Minibinder mutations against a VapC family toxin

This site posed the problem of gripping a largely polar surface, where serines, asparagines and charged loop residues surround a few hydrophobic side chains. Any polar group that a binder covers gives up its water and needs a new partner. The target was a type II toxin-antitoxin system VapC family toxin from Thiotrichales bacterium HSG14, and the binder was a helical protein of 67 residues. All structures and outcomes here were computed, and none was tested experimentally.

Target sequence: MKKKFLLDTNTLSSLVQKYADNHAIISSKASSINDNDEIYVSIVSLYEMEYGARHAKDIDMANEMRAAIESVKNNFSILALSEEGAKIFAEIKERYKQEAHLGKKALITQNIDLMIASTALEIGAILVSNDHKIFALIQKIHNDFQWENWTQ

Starting binder: GEEQLQQLRDYSPETASLASRIVLEYARAGATSAELRARLQGTDIEPGAIDVAVLVFREVKKLVAEQ

Predicted structure:
């Protein structure tokens, strides 16, 4: 059965940067998926990486992040946000707010993760992340949601 | 193409050159990722570079098939 994987920004960044703390284990997992499986990334992860390159404290860090961005663009399918994804996002965000008992400001800090989770639901992908708290709760809310942690 | 192989440049020039040549050879032959990994494991290429080579092979293989 063909699987689709959607990487969150931290997993993606670790995969494309040789010296990232979890690069070795994430690269091993990514290279071990079946030949017919697919790896996707969200456009919002590219937004985060582009800002990371601009925000970098020194030129070596900036150049490293720019090289990582090029690897992403050359080796992965980058998914745009969609109208259907927006509907899913609104549904899971409201239910997440209720289940996590979050106020408005705390909820805003989850928007990127919620956009990535809604994209995974939209395309039937397994979300890959090491942030177990939010995604375990989303899975409780929405039984079709699947996620894995490639750092374990 | 050459763009997909850029991540291998994080390794020694010898590793990058050898891994890139094997990736292209096996992609053109329509090999599986398991066949590529077995071939690379027969070299002195370090395990991390093998993992990266297998990862980029997936995209290289798609592009070769489109020709």
């Amino acid at each position: 059965m063909k699987k689709k994987f959607l990487l969150d920004t931290n997993t993606l960044s670790s995969l494309v940067q040789k010296y990232a703390d979890n690069h070795a284990i994430i690269s091993s997992k990514a290279s071990s998926i079946n030949d017919n499986d697919e790896i996707y990334v969200s456009i919002v992860s590219l937004y985060e990486m582009e800002y990371g390159a601009r925000h970098a404290k020194d030129i070596d860090m900036a150049n490293e992040m720019r090289a990582a961005i090029e690897s992403v663009k050359n080796n992965f399918s980058i998914l745009a946000l969609s109208e259907e994804g927006a509907k899913i996002f609104a549904e899971i965000k409201e239910r997440y707010k209720q289940e996590a008992h979050l106020g408005k400001k705390a909820l805003i800090t989850q928007n990127i993760d919620l956009m990535i989770a809604s994209t995974a639901l939209e395309i039937g992908a397994i979300l890959v992340s090491n942030d177990h708290k939010i995604f375990a709760l989303i899975q409780k809310i929405h039984n079709d949601f699947q996620w894995e942690n490639w750092t374990q | 193409g050459e763009e997909q192989l850029q991540q291998l440049r994080d390794y020694s020039p010898e590793t990058a050159s050898l891994a890139s040549r094997i990736v292209l050879e096996y992609a053109r032959a329509g090999a599986t990722s398991a066949e590529l990994r077995a071939r690379l494991q027969g070299t002195d290429i370090e395990p991390g570079a093998i993992d990266v080579a297998v990862l980029v092979f997936r995209e290289v293989k798609k592009l070769v098939a489109e020709q």

The starting binder met the target through helices 1, 3 and 4. It served as the first running best, and each round mutated the running best of the moment.

Round 1. R58D replaced a helix 4 arginine that lay against target Ile33 and Asp35 and hydrogen bonded to the backbone of Asn34, Asp35 and Asp37. Computationally, the binder carrying R58D bound very unfavorably compared with the running best. No reliable pose emerged. Aspartate cannot donate those hydrogen bonds, and the acidic loop probably repelled it.

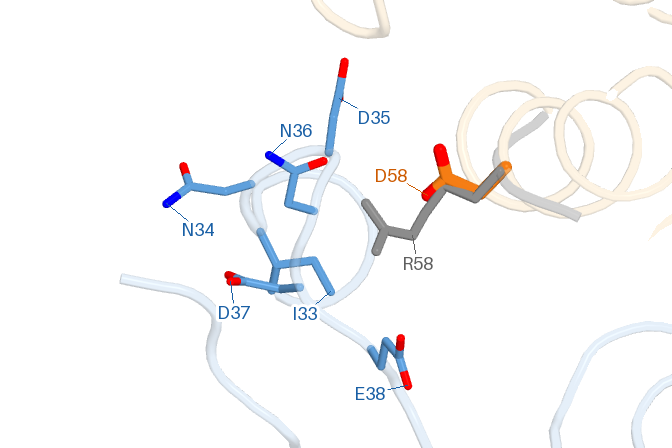
R58D laid onto the earlier pose near target Ile33, Asn34, Asp35 and Asp37, with the old side chain gray, the new one orange and target residues blue. In every panel, a dashed line is a polar contact in that particular model; the text counts only contacts that most of the models share.

Round 2. T32S, R37L and D51P were combined. Binder Thr32, in a loop, grazed target Asp35. Arg37 (helix 3) and Asp51 (helix 4) both hydrogen bonded to target Ser31, and Asp51 also rested on Ser27 and Ser28. The variant was expected to bind the target far worse. Both hydrogen bonds to Ser31 vanished, though Pro51 kept the packing. Stranding that hydroxyl or straining the helix with proline could each have contributed.

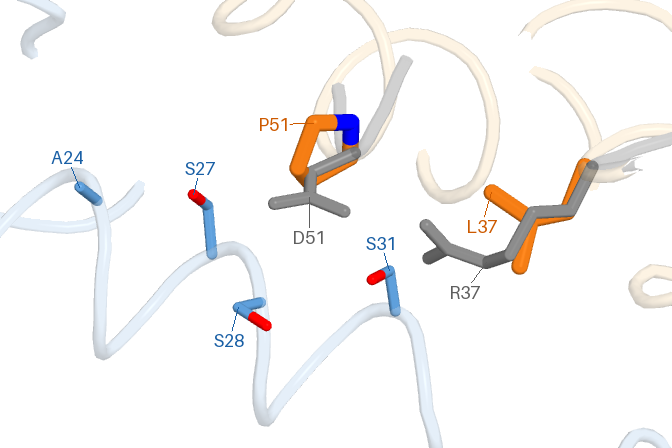
D51P and R37L with target Ala24, Ser27, Ser28 and Ser31.

Round 3. E3Y and Y11F changed helix 1 residues lying against target Asn74 and Lys18, respectively, while E59N changed a helix 4 residue against Asn75. The set was predicted to reduce affinity compared with the running best. Binder Asn59 gained hydrogen bonds to target Asn75, but Gln4 lost contacts there and Tyr3 lacked the former backbone hydrogen bond to Asn74. The gains perhaps only displaced existing contacts.

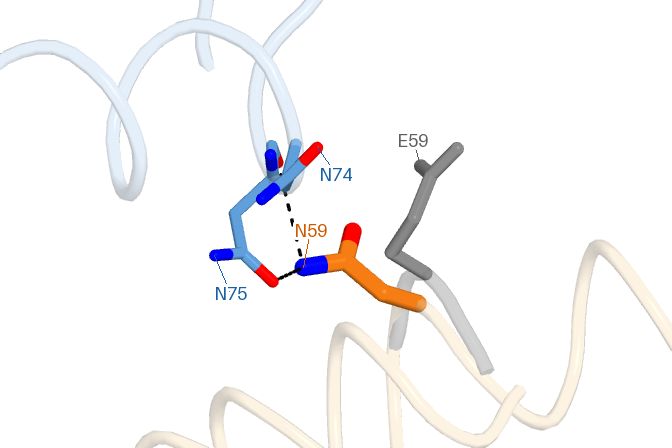
E59N with target Asn74 and Asn75.

Round 4. E3K and D10N altered helix 1 residues touching target Asn74 and Lys18, respectively, and L36V altered a helix 3 residue with no steady target contact. Computationally, this binder bound comparably to the running best, which was retained. Binder Lys3 still packed on Asn74 without the hydrogen bond, and Asn10 kept a backbone hydrogen bond to Lys18. Neither original negative charge seemed essential.

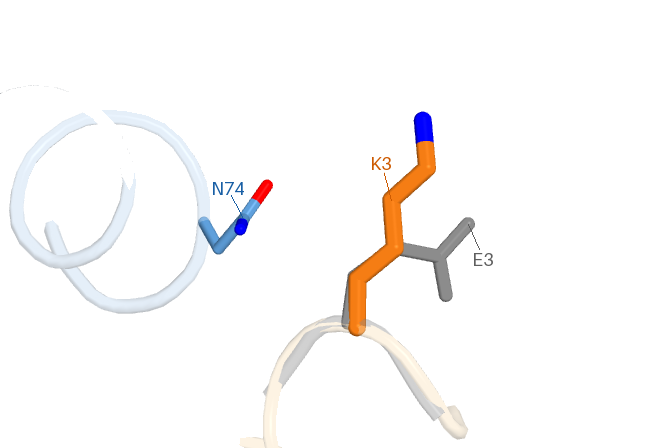
E3K with target Asn74.

Round 5. S33Y replaced a helix 3 serine that hydrogen bonded to target Asp35 through both backbone and side chain. The S33Y variant was modelled as binding far worse. It had no trustworthy pose, so the cause could only be inferred: a bulky ring likely could not fit where serine had approached the carboxylate so closely.

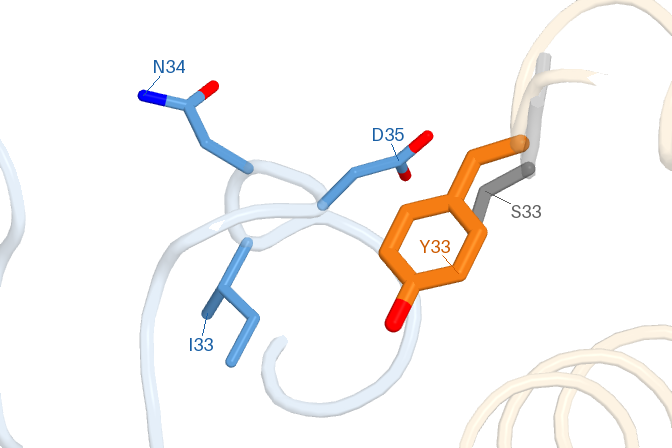
S33Y laid onto the earlier pose near target Ile33, Asn34 and Asp35.

Round 6. G1F changed the binder's first residue, which had no steady target contact. In helix 4, E59R changed the glutamate against target Asn75, and K61R a lysine that only brushed Asp35. Together they were predicted to enhance affinity, and the variant became the running best. Binder Arg61 and Arg58 both formed salt bridges with target Asp35, Arg59 stayed on Asn75, and Phe1 found no partner. Better pairing with the acidic loop was plausible, but no single mutation could be credited.

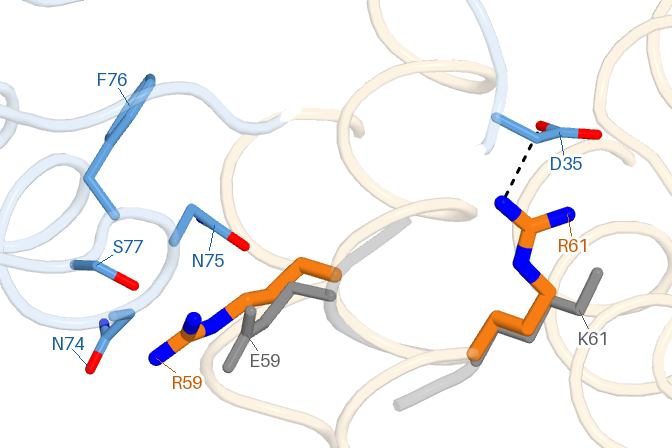
E59R and K61R with target Asp35, Asn75 and Ser77.

Round 7. S12A changed a loop residue just after helix 1 that had no steady target contact. Computationally, the binder carrying S12A bound favorably compared with the running best and replaced it. Ala12 also stayed off the target, but binder Glu3, Gln7 and Tyr11 gained hydrogen bonds to target Asn74, Asn75 and Lys18, respectively, while Asp10 lost its bond to Lys18. The effect was presumably indirect, perhaps a reseating of helix 1.

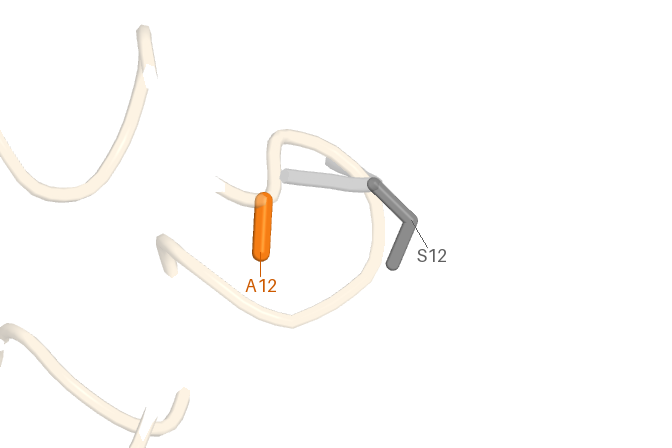
S12A with the old binder laid onto the new pose, and no target residue near enough to draw.

Round 8. L36V, now alone, shortened the helix 3 leucine that had no steady target contact. The variant was expected to bind about equally and was not carried forward. Valine made no steady contact either, and small gains and losses along helix 4 apparently balanced.

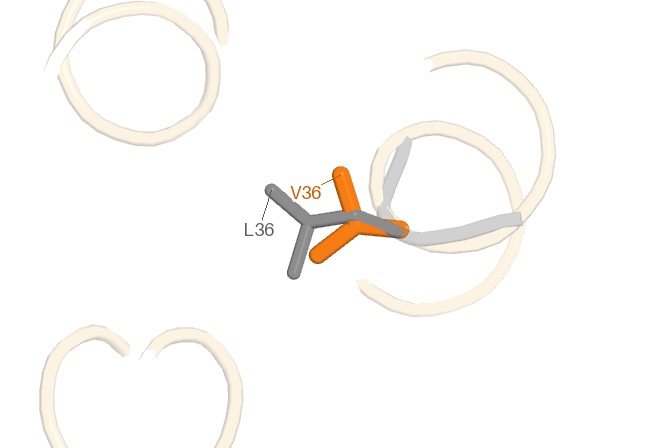
L36V, with no target residue near enough to draw.

Round 9. Y11D, E46Y and R58K came together. Binder Tyr11 packed on and hydrogen bonded to target Lys18 and His23, loop residue Glu46 grazed Lys18, and Arg58 held the loop from Ile33 to Asp37. The combination was predicted to reduce affinity sharply. Binder Asp11 and Tyr46 made no steady contacts, and Lys58 kept only a hydrogen bond to the target Ile33 backbone. Lysine seemed unable to reproduce arginine's spread of hydrogen bonds, although losing the ring at position 11 could also explain the drop.

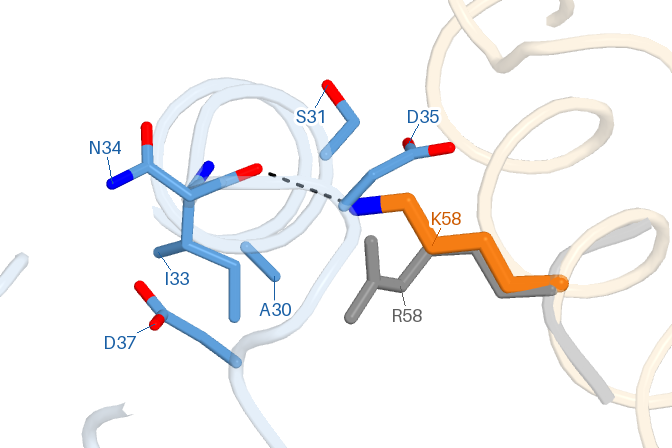
R58K with target Ile33, Asn34, Asp35 and Asp37.

Round 10. E3Q, Y11F and V54N changed binder residues touching target Asn74, the Lys18 and His23 pair, and Ser31, respectively. Computationally, this binder bound unfavorably compared with the running best. Gln3 and Asn54 kept their predecessors' contacts, while Phe11 kept its packing but lost the hydrogen bond to target His23. The missing hydroxyl may have mattered, as may placing a polar asparagine at a helix 4 packing position.

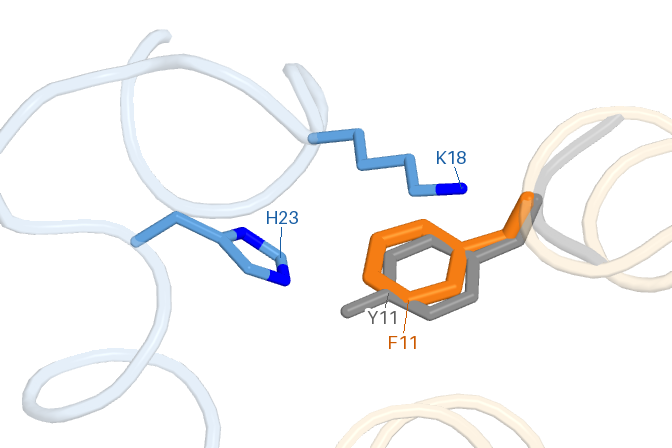
Y11F with target Lys18 and His23.

Round 11. L55F enlarged the helix 4 leucine resting on target Leu15, Ala30 and Ser31. The L55F variant was predicted to bind worse. The ring reached target Ile39 and Phe76 but left Ser31, and binder Tyr11 lost its hydrogen bond to His23. Reaching further into the hydrophobic patch seemingly disturbed the fit around it.

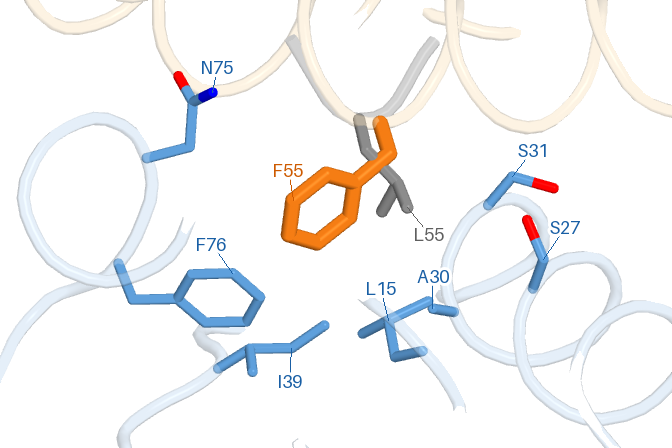
L55F with target Leu15, Ala30, Ser31, Ile39 and Phe76.

Round 12. E3M changed the glutamate on target Asn74, while D10E and K62G changed binder residues in only glancing contact with Ala67 and Ser77, respectively. The set was predicted to reduce affinity. Met3 kept the Asn74 contacts and Gly62 touched nothing steadily, while binder Gln4 and Gln7 lost hydrogen bonds to target Asn75. Glycine may have loosened helix 4, but the contacts did not single out a cause.

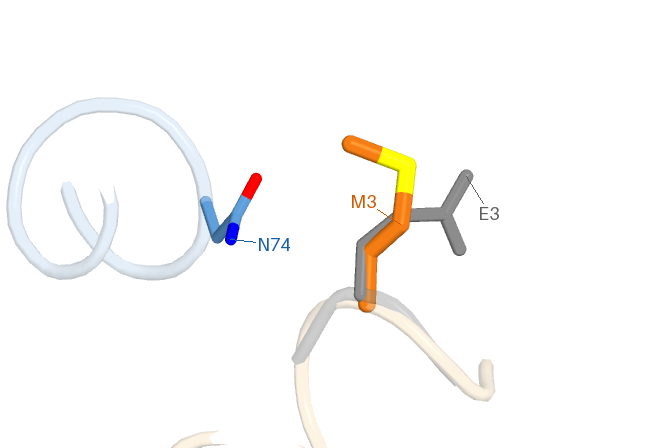
E3M with target Asn74.

Round 13. S33A, V52L and L55V altered the binder serine bonded to target Asp35, a helix 4 valine skimming Ser27, and the leucine on Leu15, Ala30 and Ser31. Computationally, this binder bound unfavorably compared with the running best. Ala33 kept only the backbone hydrogen bond, Leu52 remained peripheral, and Val55 traded target Leu15 for Phe76. Either the lost hydroxyl or the shorter hydrophobic side chain could have been responsible.

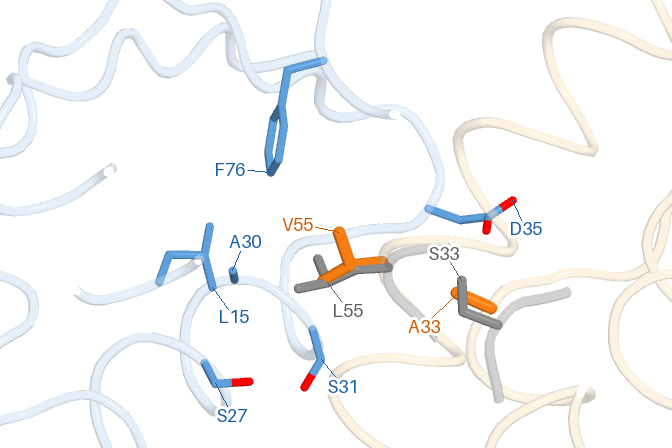
L55V and S33A with target Leu15, Ala30, Ser31, Asp35 and Phe76.

Round 14. R58E replaced the arginine that paired with target Asp35, packed on Ile33 and hydrogen bonded to the backbone of Asn34 and Asp37. The variant was expected to bind far worse. As with aspartate, no dependable pose appeared. Extra length did not help, which suggested that negative charge and the loss of hydrogen bond donors were the problem.

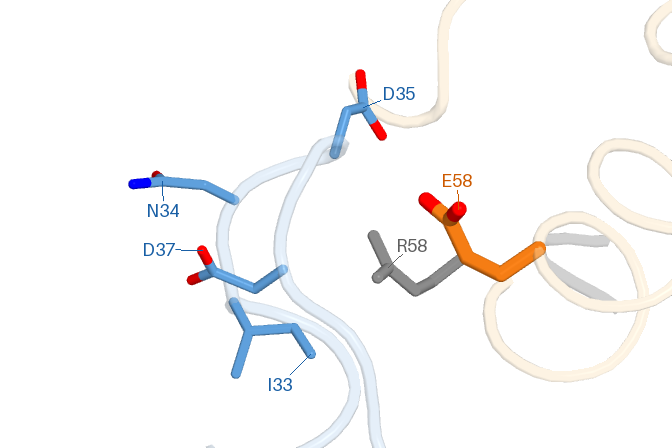
R58E laid onto the earlier pose near target Ile33, Asn34, Asp35 and Asp37.

Round 15. Q7W replaced a helix 1 glutamine that lay on target Ser71 and hydrogen bonded to Asn75. Q7W was predicted to enhance affinity, and the variant became the running best. Tryptophan gave up the hydrogen bond but spread across target Leu15, Val16, Ser71, Asn75 and Phe76, and binder Glu46 gained a salt bridge with Lys18. The indole probably buried hydrophobic surface that glutamine had left uncovered.

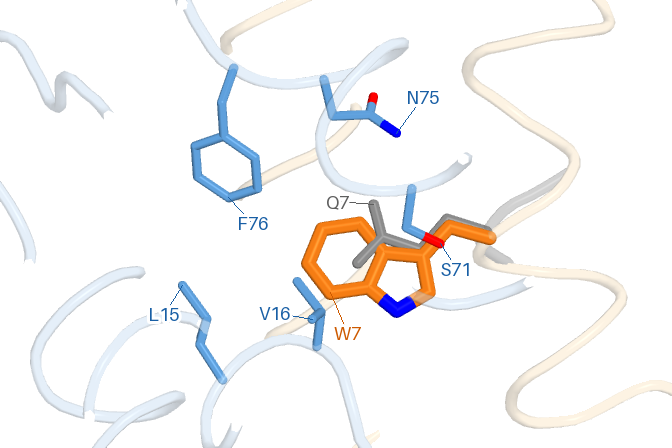
Q7W with target Leu15, Val16, Ser71, Asn75 and Phe76.

Round 16. R59Q changed the helix 4 arginine that by now both packed on target Asn75 and hydrogen bonded to Ser77. Computationally, the binder carrying R59Q bound comparably to the running best, and arginine was kept. Gln59 still packed on Asn75, and binder Lys62 took over the bond to Ser77, so a positive charge at position 59 appeared dispensable.

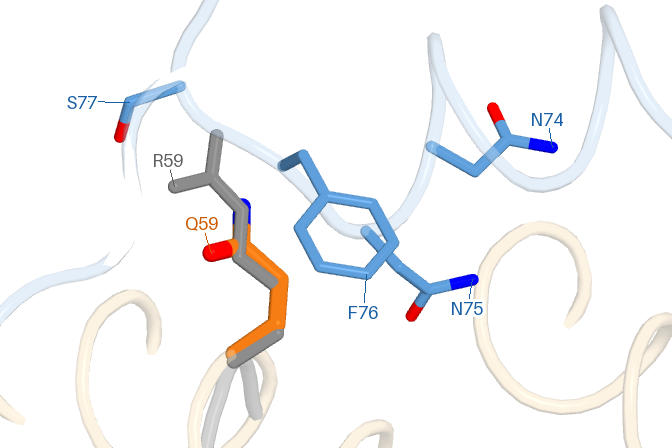
R59Q with target Asn75 and Ser77.

The overall best was the round 15 design, carrying G1F, Q7W, S12A, E59R and K61R. Its interface was modelled with confidence, and it was predicted to bind far better than the starting binder.

Final binder: FEEQLQWLRDYAPETASLASRIVLEYARAGATSAELRARLQGTDIEPGAIDVAVLVFRRVRKLVAEQ

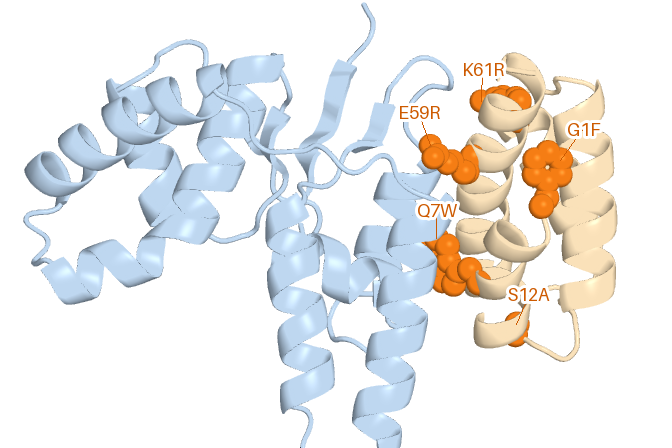
The final complex, with the target pale blue, the binder pale orange and side chains differing from the start as orange spheres.

The predictions favored a binder that met the target's acidic Asp35 loop with positive charge and hydrogen bond donors: above all Arg58, alongside a small Ser33 and probably Arg61. Over the hydrophobic patch around target Leu15 and Phe76, they favored a broad tryptophan at binder position 7 and a medium-sized leucine at 55. Alanine at binder position 12 was preferred to serine, despite lying off the interface.

On weaker evidence from combined mutations, they favored binder Tyr11 against target Lys18 and His23, and Arg37 and Asp51 as polar partners for target Ser31. Binder position 36 tolerated valine, and 59 glutamine. The predictions argued most clearly against acids at binder position 58 and bulky rings at 33 or 55, and more tentatively against lysine at 58 and proline or glycine within helix 4.